# Mutations at the interface of an antibody Fv with YycD

The target was the uncharacterized protein YycD from *Bacillus subtilis*.

Target sequence: MIKKYAITPNVDADGWFIEVENVAPTALYTSKDAAIEKAKQVAKENSPSKLVIYDQFKNVEEEHSF

Starting Fv, numbered sequentially along each chain: VH: QVQLVQSGAEVKKPGASVKVSCKGSGYNFAKKNLHWVRQAPGQRLEWIGEIIPRLGAARYNQKFKGRVTLTVDISASTAYMELSSLRSEDTAVYYCARHPDYGYIPGIWGQGTLVTVSS VL: DVVMTQSPLSLPVTPGEPASISCRSSQSLVEGFGNRRLNWYLQKPGQSPQLLIYGASNRFSGVPDRFSGSGSGTDFTLKISRVEAEDVGVYYCMQDFRAPYTFGQGTKVEIK

Predicted starting complex, target first:
């Protein structure tokens, strides 16, 4: 089973979440780059995994497999 | 009560520009994205673009790129859509719509603004 | 662009009976966590569109439970279990999977 991660914008446009499938996010990142860096680290540690990065309009921007 | 109130109907000649306003009330204007959607007579709804007021970031349907500009004035809780180089096929009702508290799609709509382009 | 195709385009109904509207997309609207980026709107005569269903099957606030959405991939359905007179208007499906966001042609529901 492939672990799934996503970087998603908050609907209020004030930051970014690292989302894990079936887990409610608890931390809001004000830096997208910091959220991406952390998510890549976690996804690599939990390979095989997939990370989907969304843009600020909630459309897919990038996808990474680990 | 969340409400979006748009400016009144406009009649324009081909080649002119139009600027439609959309004033939001009953919510924090900066926090909710606004969409612009139009409907020509007898036609389906057509998405024009979206703006994030807090960031001033906008994106456009490529069909309109170069002719449409979306802006906001947060202190006035008002968004604007300007469409230039008008053609008769731009005759339509133009809507603004705020995304709902949940999601990123048009959820709460203004009353619409009829723009008629005729020679 | 993602092409959205509705059927039927005209749907005369008898009050109290069910109605069903089909929407097909030119590509899958399902993203990585299984979220379905398909929405339904109703435009009543002389009114602005109103959101009915988001995420294929979630009713928007204040929408009666006689409206339900289903489907996945490229094939989606809106059902009205018992049509009421206030349900007349044009129904649109809309995808927000990929910009530009696109609407179907509309299905005009009217009382016969």
């Amino acid at each position: 089973m492939i672990k799934k991660y996503a970087i998603t914008p908050n609907v209020d446009a004030d930051g970014w979440f690292i989302e894990v499938e079936n887990v409610a996010p608890t931390a809001l990142y004000t830096s997208k780059d910091a959220a991406i860096e952390k998510a890549k680290q976690v996804a690599k540690e939990n390979s095989p995994s997939k990370l989907v990065i969304y843009d600020q309009f909630k459309n897919v921007e990038e996808e990474h497999s680990f | 009560q969340v409400q979006l109130v748009q400016s009144g109907a406009e009649v324009k000649k081909p080649g002119a520009s139009v600027k439609v306003s959309c004033k939001g009330s009953g919510y924090n204007f900066a926090k909710k994205n606004l969409h612009w959607v139009r409907q020509a007579p007898g036609q389906r709804l057509e998405w024009i673009g979206e703006i994030i007021p807090r960031l001033g970031a906008a994106r456009y349907n490529q069909k309109f790129k170069g002719r449409v500009t979306l802006t906001v004035d947060i202190s006035a809780s008002t968004a604007y859509m300007e469409l230039s180089s008008l053609r008769s096929e731009d005759t339509a009702v133009y809507y603004c719509a705020r995304h709902p508290d949940y999601g990123y799609i048009p959820g709460i709509w203004g009353q619409g603004t009829l723009v008629t382009v005729s020679s | 662009d993602v092409v959205m195709t509705q059927s039927p385009l005209s749907l005369p109904v008898t009050p109290g009976e069910p109605a069903s509207i089909s929407c097909r997309s030119s590509q899958s609207l399902v993203e990585g966590f299984g979220n379905r980026r398909l929405n339904w709107y109703l435009q009543k005569p002389g009114q602005s569109p109103q959101l009915l269903i988001y995420g294929a099957s979630n009713r928007f606030s204040g929408v009666p439970d006689r409206f339900s959405g289903s489907g996945s991939g490229t094939d989606f359905t809106l059902k009205i279990s018992r049509v009421e007179a206030e349900d007349v208007g044009v129904y649109y499906c809309m995808q927000d999977f990929r910009a530009p966001y696109t609407f179907g042609q509309g299905t005009k529901v009217e009382i016969k």

All structures and binding outcomes described here were computational predictions rather than experimental measurements.

## Heavy-chain Asp101→Val

Valine replaced heavy-chain Asp101, a CDR-H3 residue that only grazed target Val11. The modelled interaction was essentially unchanged, and the starting design remained the parent sequence. Valine made equally little contact, suggesting a peripheral position, although heavy-chain Leu55 now rested against target Gln56.

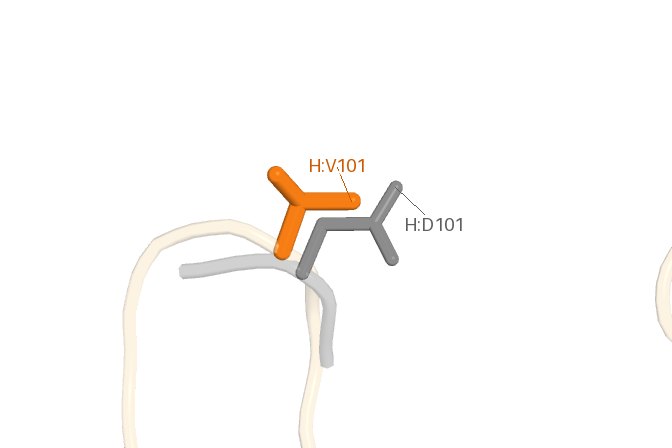
Heavy-chain Asp101→Val, with the old side chain gray and the new one orange; target residues, blue in other close-ups, are too distant to appear. Dashes in these pictures mark polar contacts in a single prediction; only those that persist from model to model count as bonds in the text.

## Heavy-chain Lys31→Tyr/Tyr104→Gln and light-chain Tyr101→Gln

Heavy-chain Lys31 lay against target Asp12, while heavy-chain Tyr104 hydrogen-bonded to the target's Pro9 backbone and touched Pro9, Val11 and Lys58. Light-chain Tyr101 hydrogen-bonded to target Asn59. The calculation strongly disfavored replacing all three. No reliable pose emerged, and the loss could not be assigned to any one mutation.

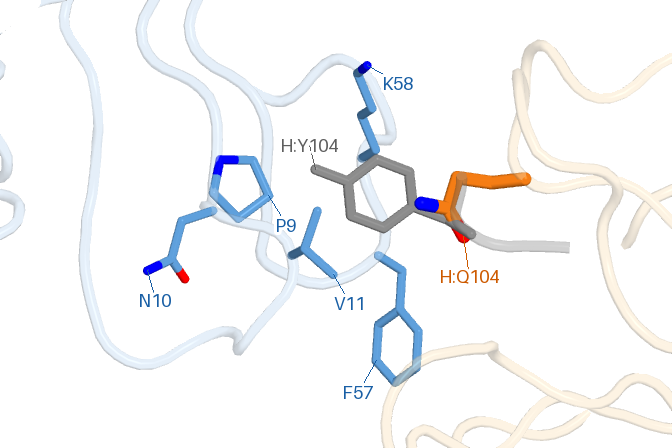
Heavy-chain Tyr104→Gln with target Pro9, Val11 and Lys58.

## Heavy-chain Lys32→His

In CDR-H1, heavy-chain Lys32 formed a salt bridge with target Asp12. With histidine there, the modelled interaction became much weaker and the binding geometry uncertain. Shorter and mostly uncharged, histidine probably could not maintain the ion pair.

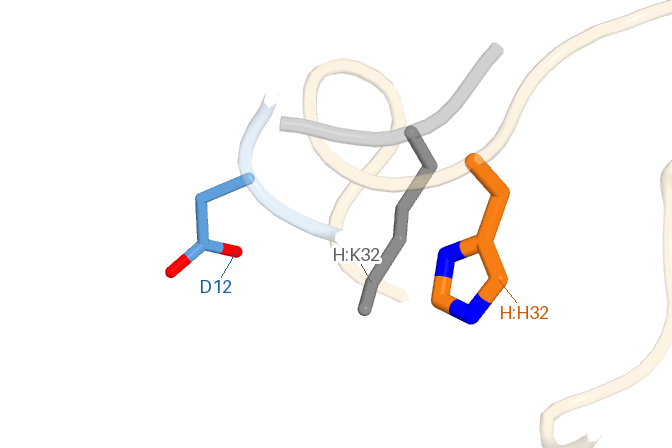
Heavy-chain Lys32→His with target Asp12.

## Heavy-chain Lys31→Tyr

Heavy-chain Lys31, which leaned on target Asp12, was now changed to tyrosine alone. The calculation disfavored this mutant, though less than the triple mutant containing it. Its contacts could not be established, but a flexible, positive side chain plausibly suited the acidic target loop better than a bulky ring.

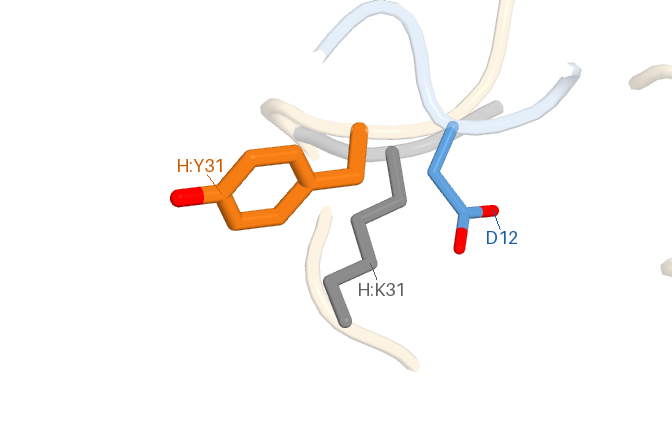
Heavy-chain Lys31→Tyr with target Asp12.

## Heavy-chain Lys32→Tyr

Tyrosine next replaced heavy-chain Lys32, the salt-bridge partner of target Asp12. The modelled interaction weakened sharply, leaving no dependable pose. Together with the histidine result, this suggested that the position needed a positive charge, for which a polar ring was no substitute.

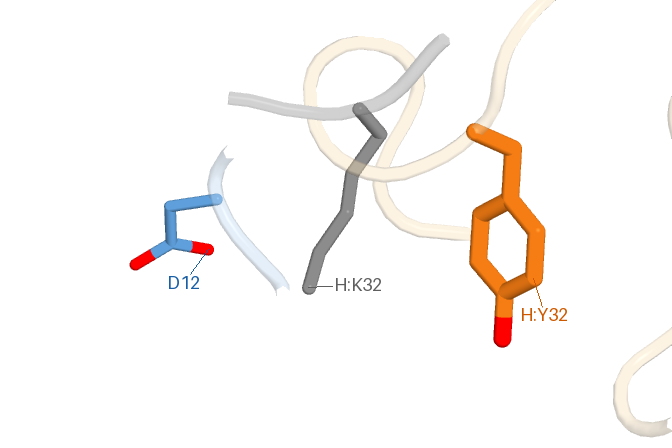
Heavy-chain Lys32→Tyr with target Asp12.

## Light-chain Glu31→Asp

This mutation shortened light-chain Glu31 in CDR-L1, which packed against and hydrogen-bonded to target Tyr54 and formed a salt bridge with target Lys58. The modelled interaction grew stronger, and the mutant became the parent sequence.

Aspartate kept both Tyr54 contacts and reached target Val60, but gave up the salt bridge. Nearby, light-chain Phe33 gained contact with target Val52 and light-chain Asn35 hydrogen-bonded to target Tyr54, while heavy-chain Tyr104 lost its packing against target Pro9. The shorter acid may have let CDR-L1 settle closer to the target strand, outweighing these losses.

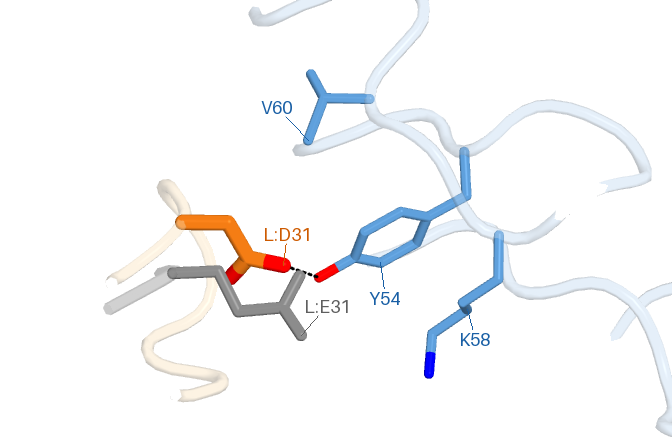
Light-chain Glu31→Asp with target Tyr54, Lys58 and Val60.

## Light-chain Asp31→Arg/Asn35→Ile/Ala99→Ser

Light-chain Asp31 and Asn35 both hydrogen-bonded to target Tyr54, whereas light-chain Ala99 scarcely reached target Asn59. Their joint replacement was heavily disfavored by the calculation, which could not place the Fv reliably. Charge reversal near target Lys58 and loss of the asparagine amide were possible causes, but neither was isolated.

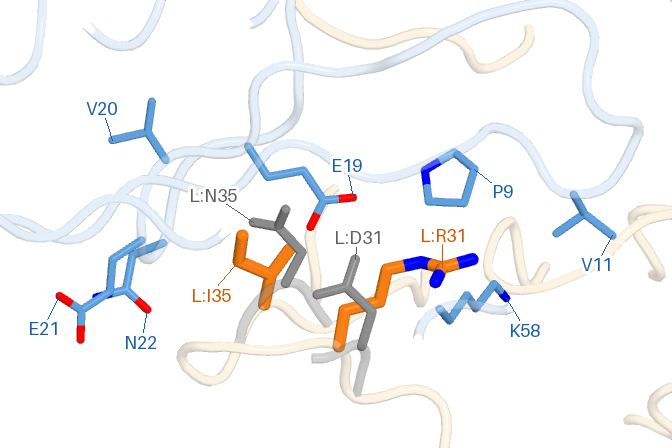
Light-chain Asp31→Arg/Asn35→Ile, with the old binder overlaid on the new pose, and target Pro9, Val11, Glu19 to Asn22 and Lys58.

## Heavy-chain His99→Trp/Tyr102→Leu and light-chain Phe33→Leu

Heavy-chain His99 rested on target Val11, which heavy-chain Tyr102 only brushed. Light-chain Phe33 covered a broad target patch comprising Lys4, Tyr5, Ala6, Glu19, Val20, Glu21, Val52 and Tyr54. The three mutations made the modelled interaction far weaker. Without a trustworthy structure, crowding by tryptophan and loss of the phenyl ring remained conjectural explanations.

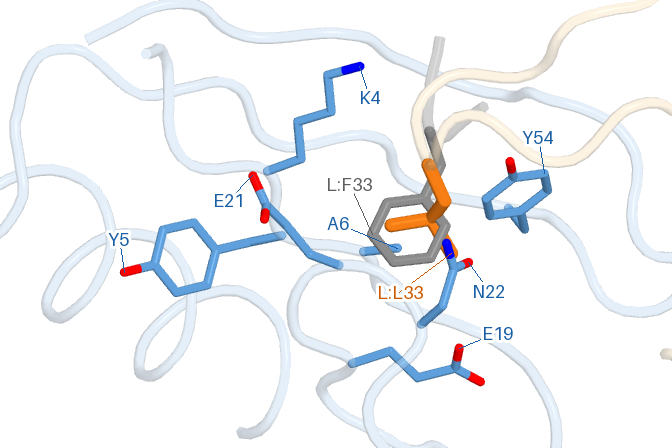
Light-chain Phe33→Leu with target Lys4, Tyr5, Ala6, Glu19, Glu21 and Tyr54.

## Light-chain Phe33→Thr

Threonine replaced light-chain Phe33, whose ring lay across the target's strands. The mutant was disfavored by the calculation. Threonine touched target Val52 and hydrogen-bonded to target Tyr54, but appeared too small to cover the remaining patch. Despite new backbone hydrogen bonds elsewhere, heavy-chain Lys32 lost its salt bridge and light-chain Asn35 its bond to target Tyr54.

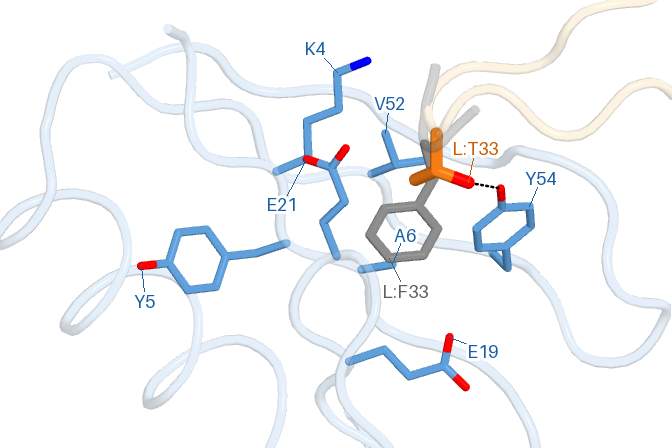
Light-chain Phe33→Thr with target Lys4, Ala6, Glu19, Val52 and Tyr54.

## Heavy-chain Arg59→Phe

Heavy-chain Arg59 in CDR-H2 lay against target Phe57 and hydrogen-bonded to target Asn59. Phenylalanine here greatly weakened the modelled interaction, and no well-defined complex resulted. A phenyl ring could in principle pack against Phe57, so the missing hydrogen-bond donor, charge or reach probably mattered.

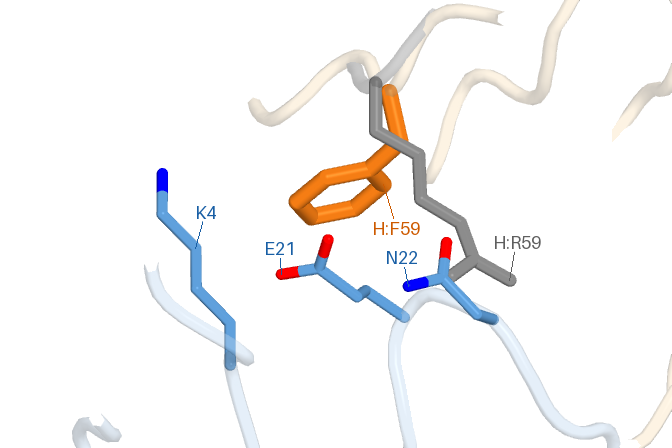
Heavy-chain Arg59→Phe, with the old binder overlaid on the new pose, and target Lys4, Glu21 and Asn22.

## Heavy-chain Arg54→Glu/Arg59→Val and light-chain Asn35→Leu

Heavy-chain Arg54 touched target Ala13 and Asp14 and hydrogen-bonded to the Ala13 backbone. It was mutated alongside heavy-chain Arg59 and light-chain Asn35, the respective hydrogen-bond partners of target Asn59 and Tyr54. The calculation strongly disfavored the combination and left the pose unresolved. All three side chains lost their donor groups, and glutamate may also have been repelled by target Asp14.

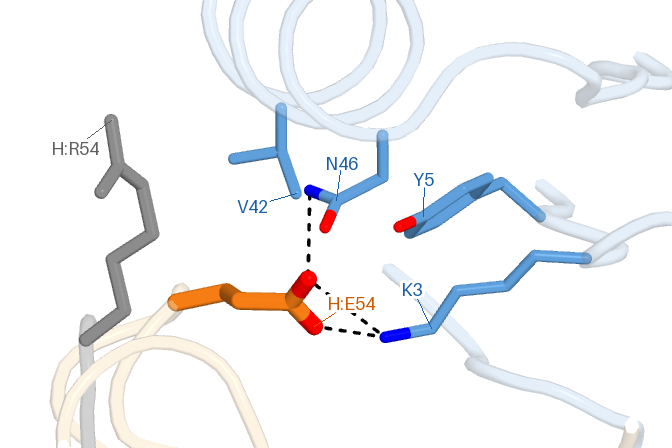
Heavy-chain Arg54→Glu, with the old binder overlaid on the new pose, and target Lys3, Tyr5, Val42 and Asn46.

## Light-chain Phe33→Val

The strand-spanning ring of light-chain Phe33 was exchanged for valine. A much weaker modelled interaction followed. Valine packed against only target Lys4 and Val52, with a backbone hydrogen bond to target Asn22. As with threonine, light-chain Asp31 lost target Val60 and light-chain Asn35 lost target Tyr54. Hydrophobicity alone apparently could not replace a broad, flat ring.

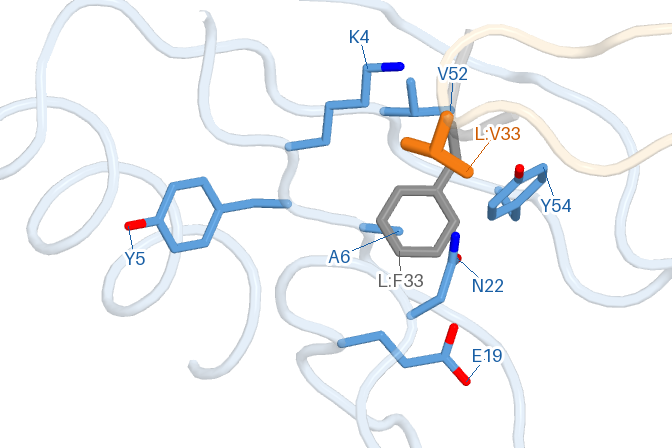
Light-chain Phe33→Val with target Lys4, Asn22, Val52 and Tyr54.

## Heavy-chain Arg54→Asn/His99→Leu/Asp101→Val

Of these heavy-chain residues, Arg54 engaged target Ala13 and Asp14, His99 sat against target Val11, and Asp101 made marginal contact. Changing them together weakened the modelled interaction severely, and the Fv had no credible placement. Because Asp101→Val had been neutral in the starting design, the other two mutations were the likelier causes.

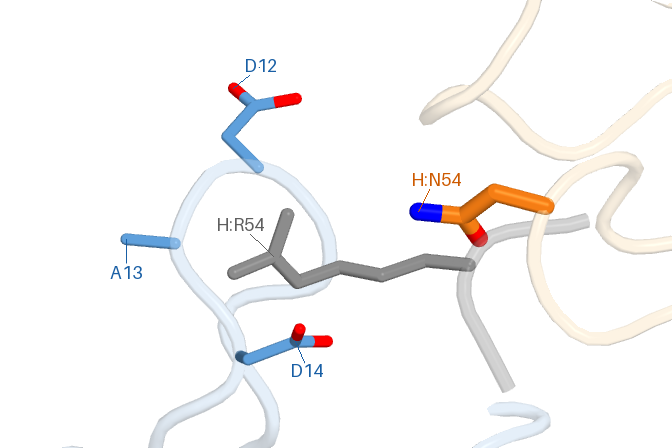
Heavy-chain Arg54→Asn with target Asp12, Ala13 and Asp14.

## Light-chain Phe97→His

Histidine replaced light-chain Phe97, a CDR-L3 residue that hardly contacted target Asn59. The modelled interaction became weaker. Histidine was similarly remote, while light-chain Asp31 lost target Val60 and heavy-chain Tyr104 gained contacts with target Pro9 and Val11. These shifts did not clearly explain the result.

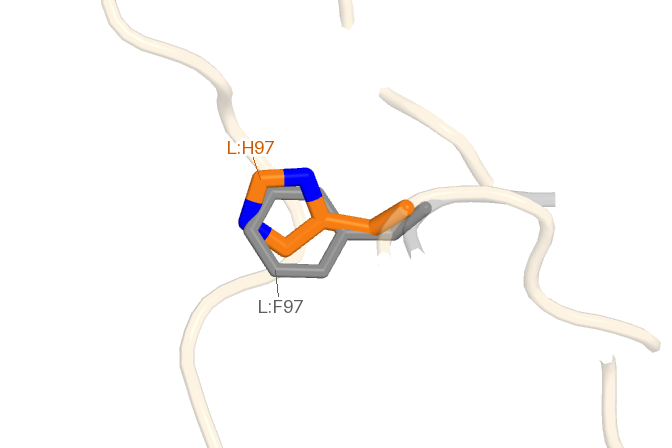
Light-chain Phe97→His, with no target residue near enough to be drawn.

## Light-chain Tyr101→Thr

Light-chain Tyr101 hydrogen-bonded to target Asn59 from CDR-L3. The calculation disfavored its replacement by threonine, which made no stable target contact. Light-chain packing against target Val52 and Val60 also disappeared. Threonine retained a hydroxyl group but probably lacked the length to deliver it to Asn59.

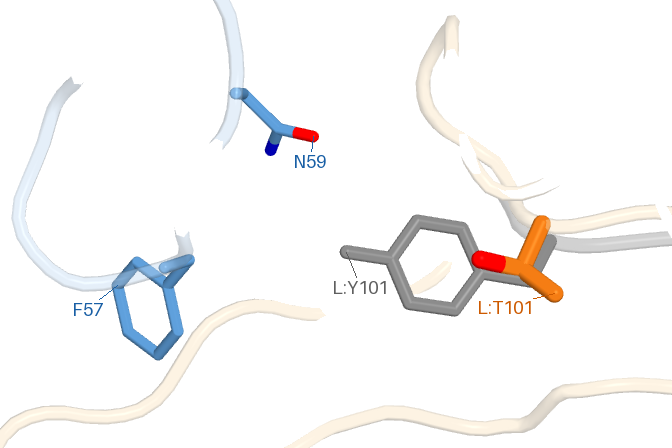
Light-chain Tyr101→Thr with target Phe57 and Asn59.

## Heavy-chain Tyr104→Phe

This mutation removed the hydroxyl from heavy-chain Tyr104, which hydrogen-bonded to the target's Pro9 backbone and touched target Val11 and Lys58. The mutant was favored by the calculation and became the parent sequence. Phenylalanine lost the hydrogen bond but packed against all three residues. The site seemed to reward a well-seated nonpolar ring more than that polar contact.

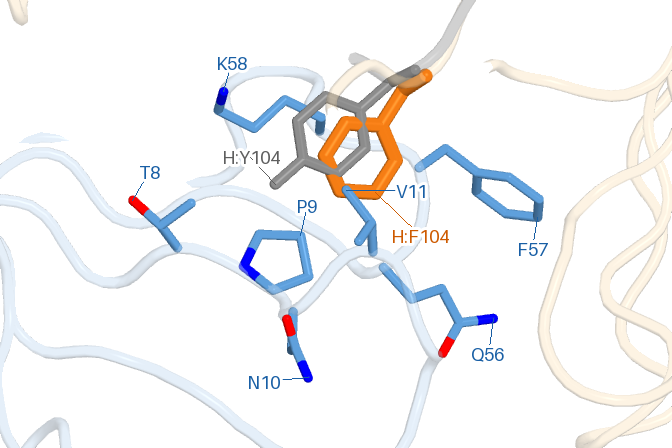
Heavy-chain Tyr104→Phe with target Pro9, Val11 and Lys58.

## Heavy-chain Arg54→Lys/Leu55→Asn/Gly103→Ala

In the parent sequence, heavy-chain Arg54 lay against target Ala13 and Asp14, heavy-chain Leu55 touched target Gln56, and heavy-chain Gly103 skirted target Val11. The three mutations strengthened the modelled interaction and were carried forward.

Lysine packed against Ala13 and hydrogen-bonded to its backbone, asparagine hydrogen-bonded to Gln56, and alanine remained peripheral. Better polar pairing between CDR-H2 and the target loops was a plausible reason, although no mutation could be credited individually.

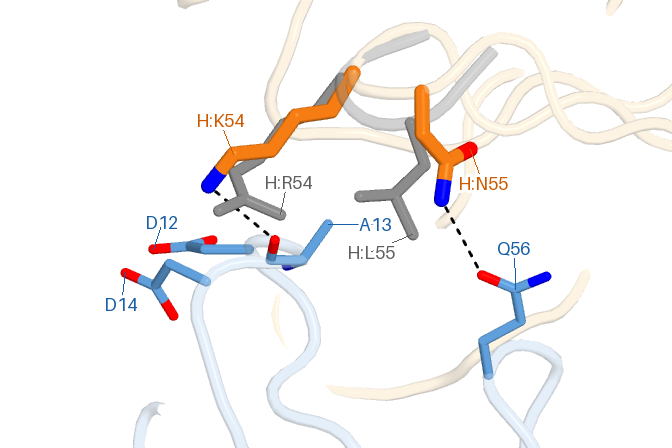
Heavy-chain Arg54→Lys/Leu55→Asn with target Asp12, Ala13, Asp14 and Gln56.

## Heavy-chain Asn55→Leu/His99→Asn and light-chain Phe97→Leu

Heavy-chain Asn55 hydrogen-bonded to target Gln56, and heavy-chain His99 both touched target Val11 and bonded to its backbone. Light-chain Phe97 lay at the fringe of target Asn59. With all three replaced, the modelled interaction was weaker. Both leucines made only glancing contact, the new asparagine made none consistently, and light-chain Phe33 lost target Val20. The missing hydrogen bonds probably contributed.

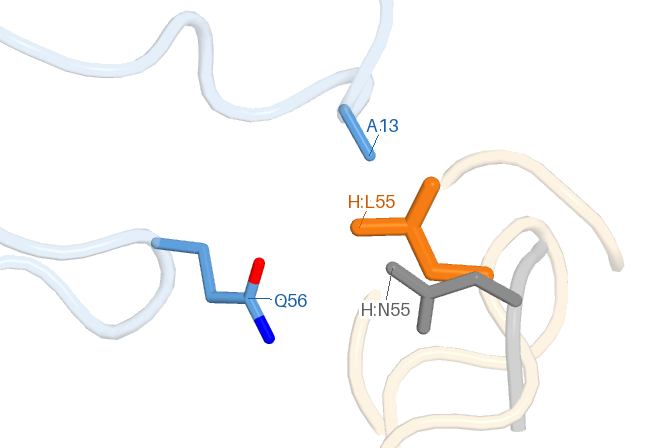
Heavy-chain Asn55→Leu with target Ala13 and Gln56.

## Heavy-chain Asn33→Trp/Asn55→Leu and light-chain Ala99→Leu

Heavy-chain Asn33 lightly brushed target Gln56 and Phe57, heavy-chain Asn55 hydrogen-bonded to Gln56, and light-chain Ala99 just reached target Asn59. The calculation strongly disfavored this mutant.

Tryptophan nevertheless packed against target Val11, Ala13, Gln56 and Phe57 and bonded to the Gln56 backbone, while heavy-chain Arg59 gained a salt bridge with target Asp55. Heavy-chain Leu55 touched Gln56 without a hydrogen bond, light-chain Leu99 stayed marginal, and light-chain Asp31 lost target Val60. The contacts did not account for so large a penalty.

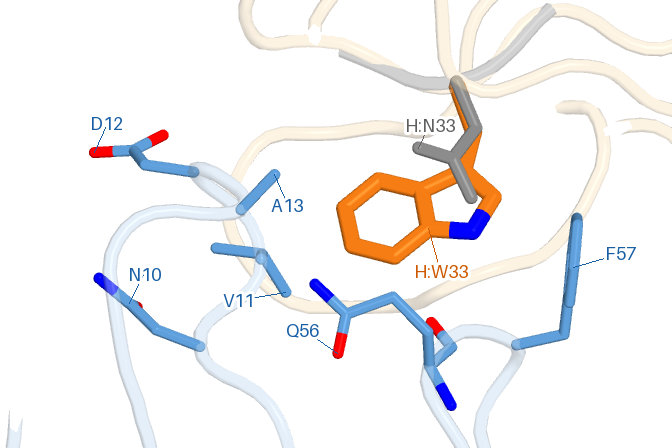
Heavy-chain Asn33→Trp with target Val11, Ala13, Gln56 and Phe57.

## Heavy-chain Arg54→Lys/Leu55→Asn/Gly103→Ala/Tyr104→Phe and light-chain Glu31→Asp

The best design combined these five mutations. Its interface was predicted with confidence, and its modelled interaction was far stronger than that of the starting Fv.

Final sequence: VH: QVQLVQSGAEVKKPGASVKVSCKGSGYNFAKKNLHWVRQAPGQRLEWIGEIIPKNGAARYNQKFKGRVTLTVDISASTAYMELSSLRSEDTAVYYCARHPDYAFIPGIWGQGTLVTVSS VL: DVVMTQSPLSLPVTPGEPASISCRSSQSLVDGFGNRRLNWYLQKPGQSPQLLIYGASNRFSGVPDRFSGSGSGTDFTLKISRVEAEDVGVYYCMQDFRAPYTFGQGTKVEIK

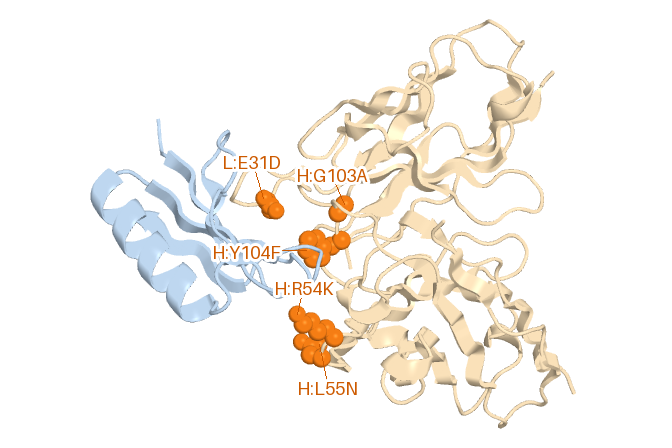
The final complex, with the target pale blue, the Fv pale orange and side chains differing from the start as orange spheres.

## What the predictions favored against YycD

The predictions favored two aromatic anchors: light-chain Phe33 across the target strands bearing Lys4, Glu19 and Val52, and heavy-chain Phe104 against target Pro9, Val11 and Lys58. Beside target Asp12, they preferred lysine at heavy-chain positions 31 and 32, especially the salt-bridging Lys32. Target Asn59 was best served by long hydrogen-bonding side chains, heavy-chain Arg59 and light-chain Tyr101, and target Tyr54 by the short acid of light-chain Asp31.

Further hydrogen bonds joined light-chain Asn35 to target Tyr54, and heavy-chain Lys54, Asn55 and His99 to target Ala13, Gln56 and Val11, respectively. These positions were changed only in combination, so their preferences were less certain.

The calculation disfavored small side chains at light-chain positions 33 and 101, aromatic replacements at heavy-chain positions 31, 32 and 59, and histidine in place of light-chain Phe97. Extra contacts did not guarantee a stronger modelled interaction, and the gains came from modest changes in side-chain length and polarity around existing contacts.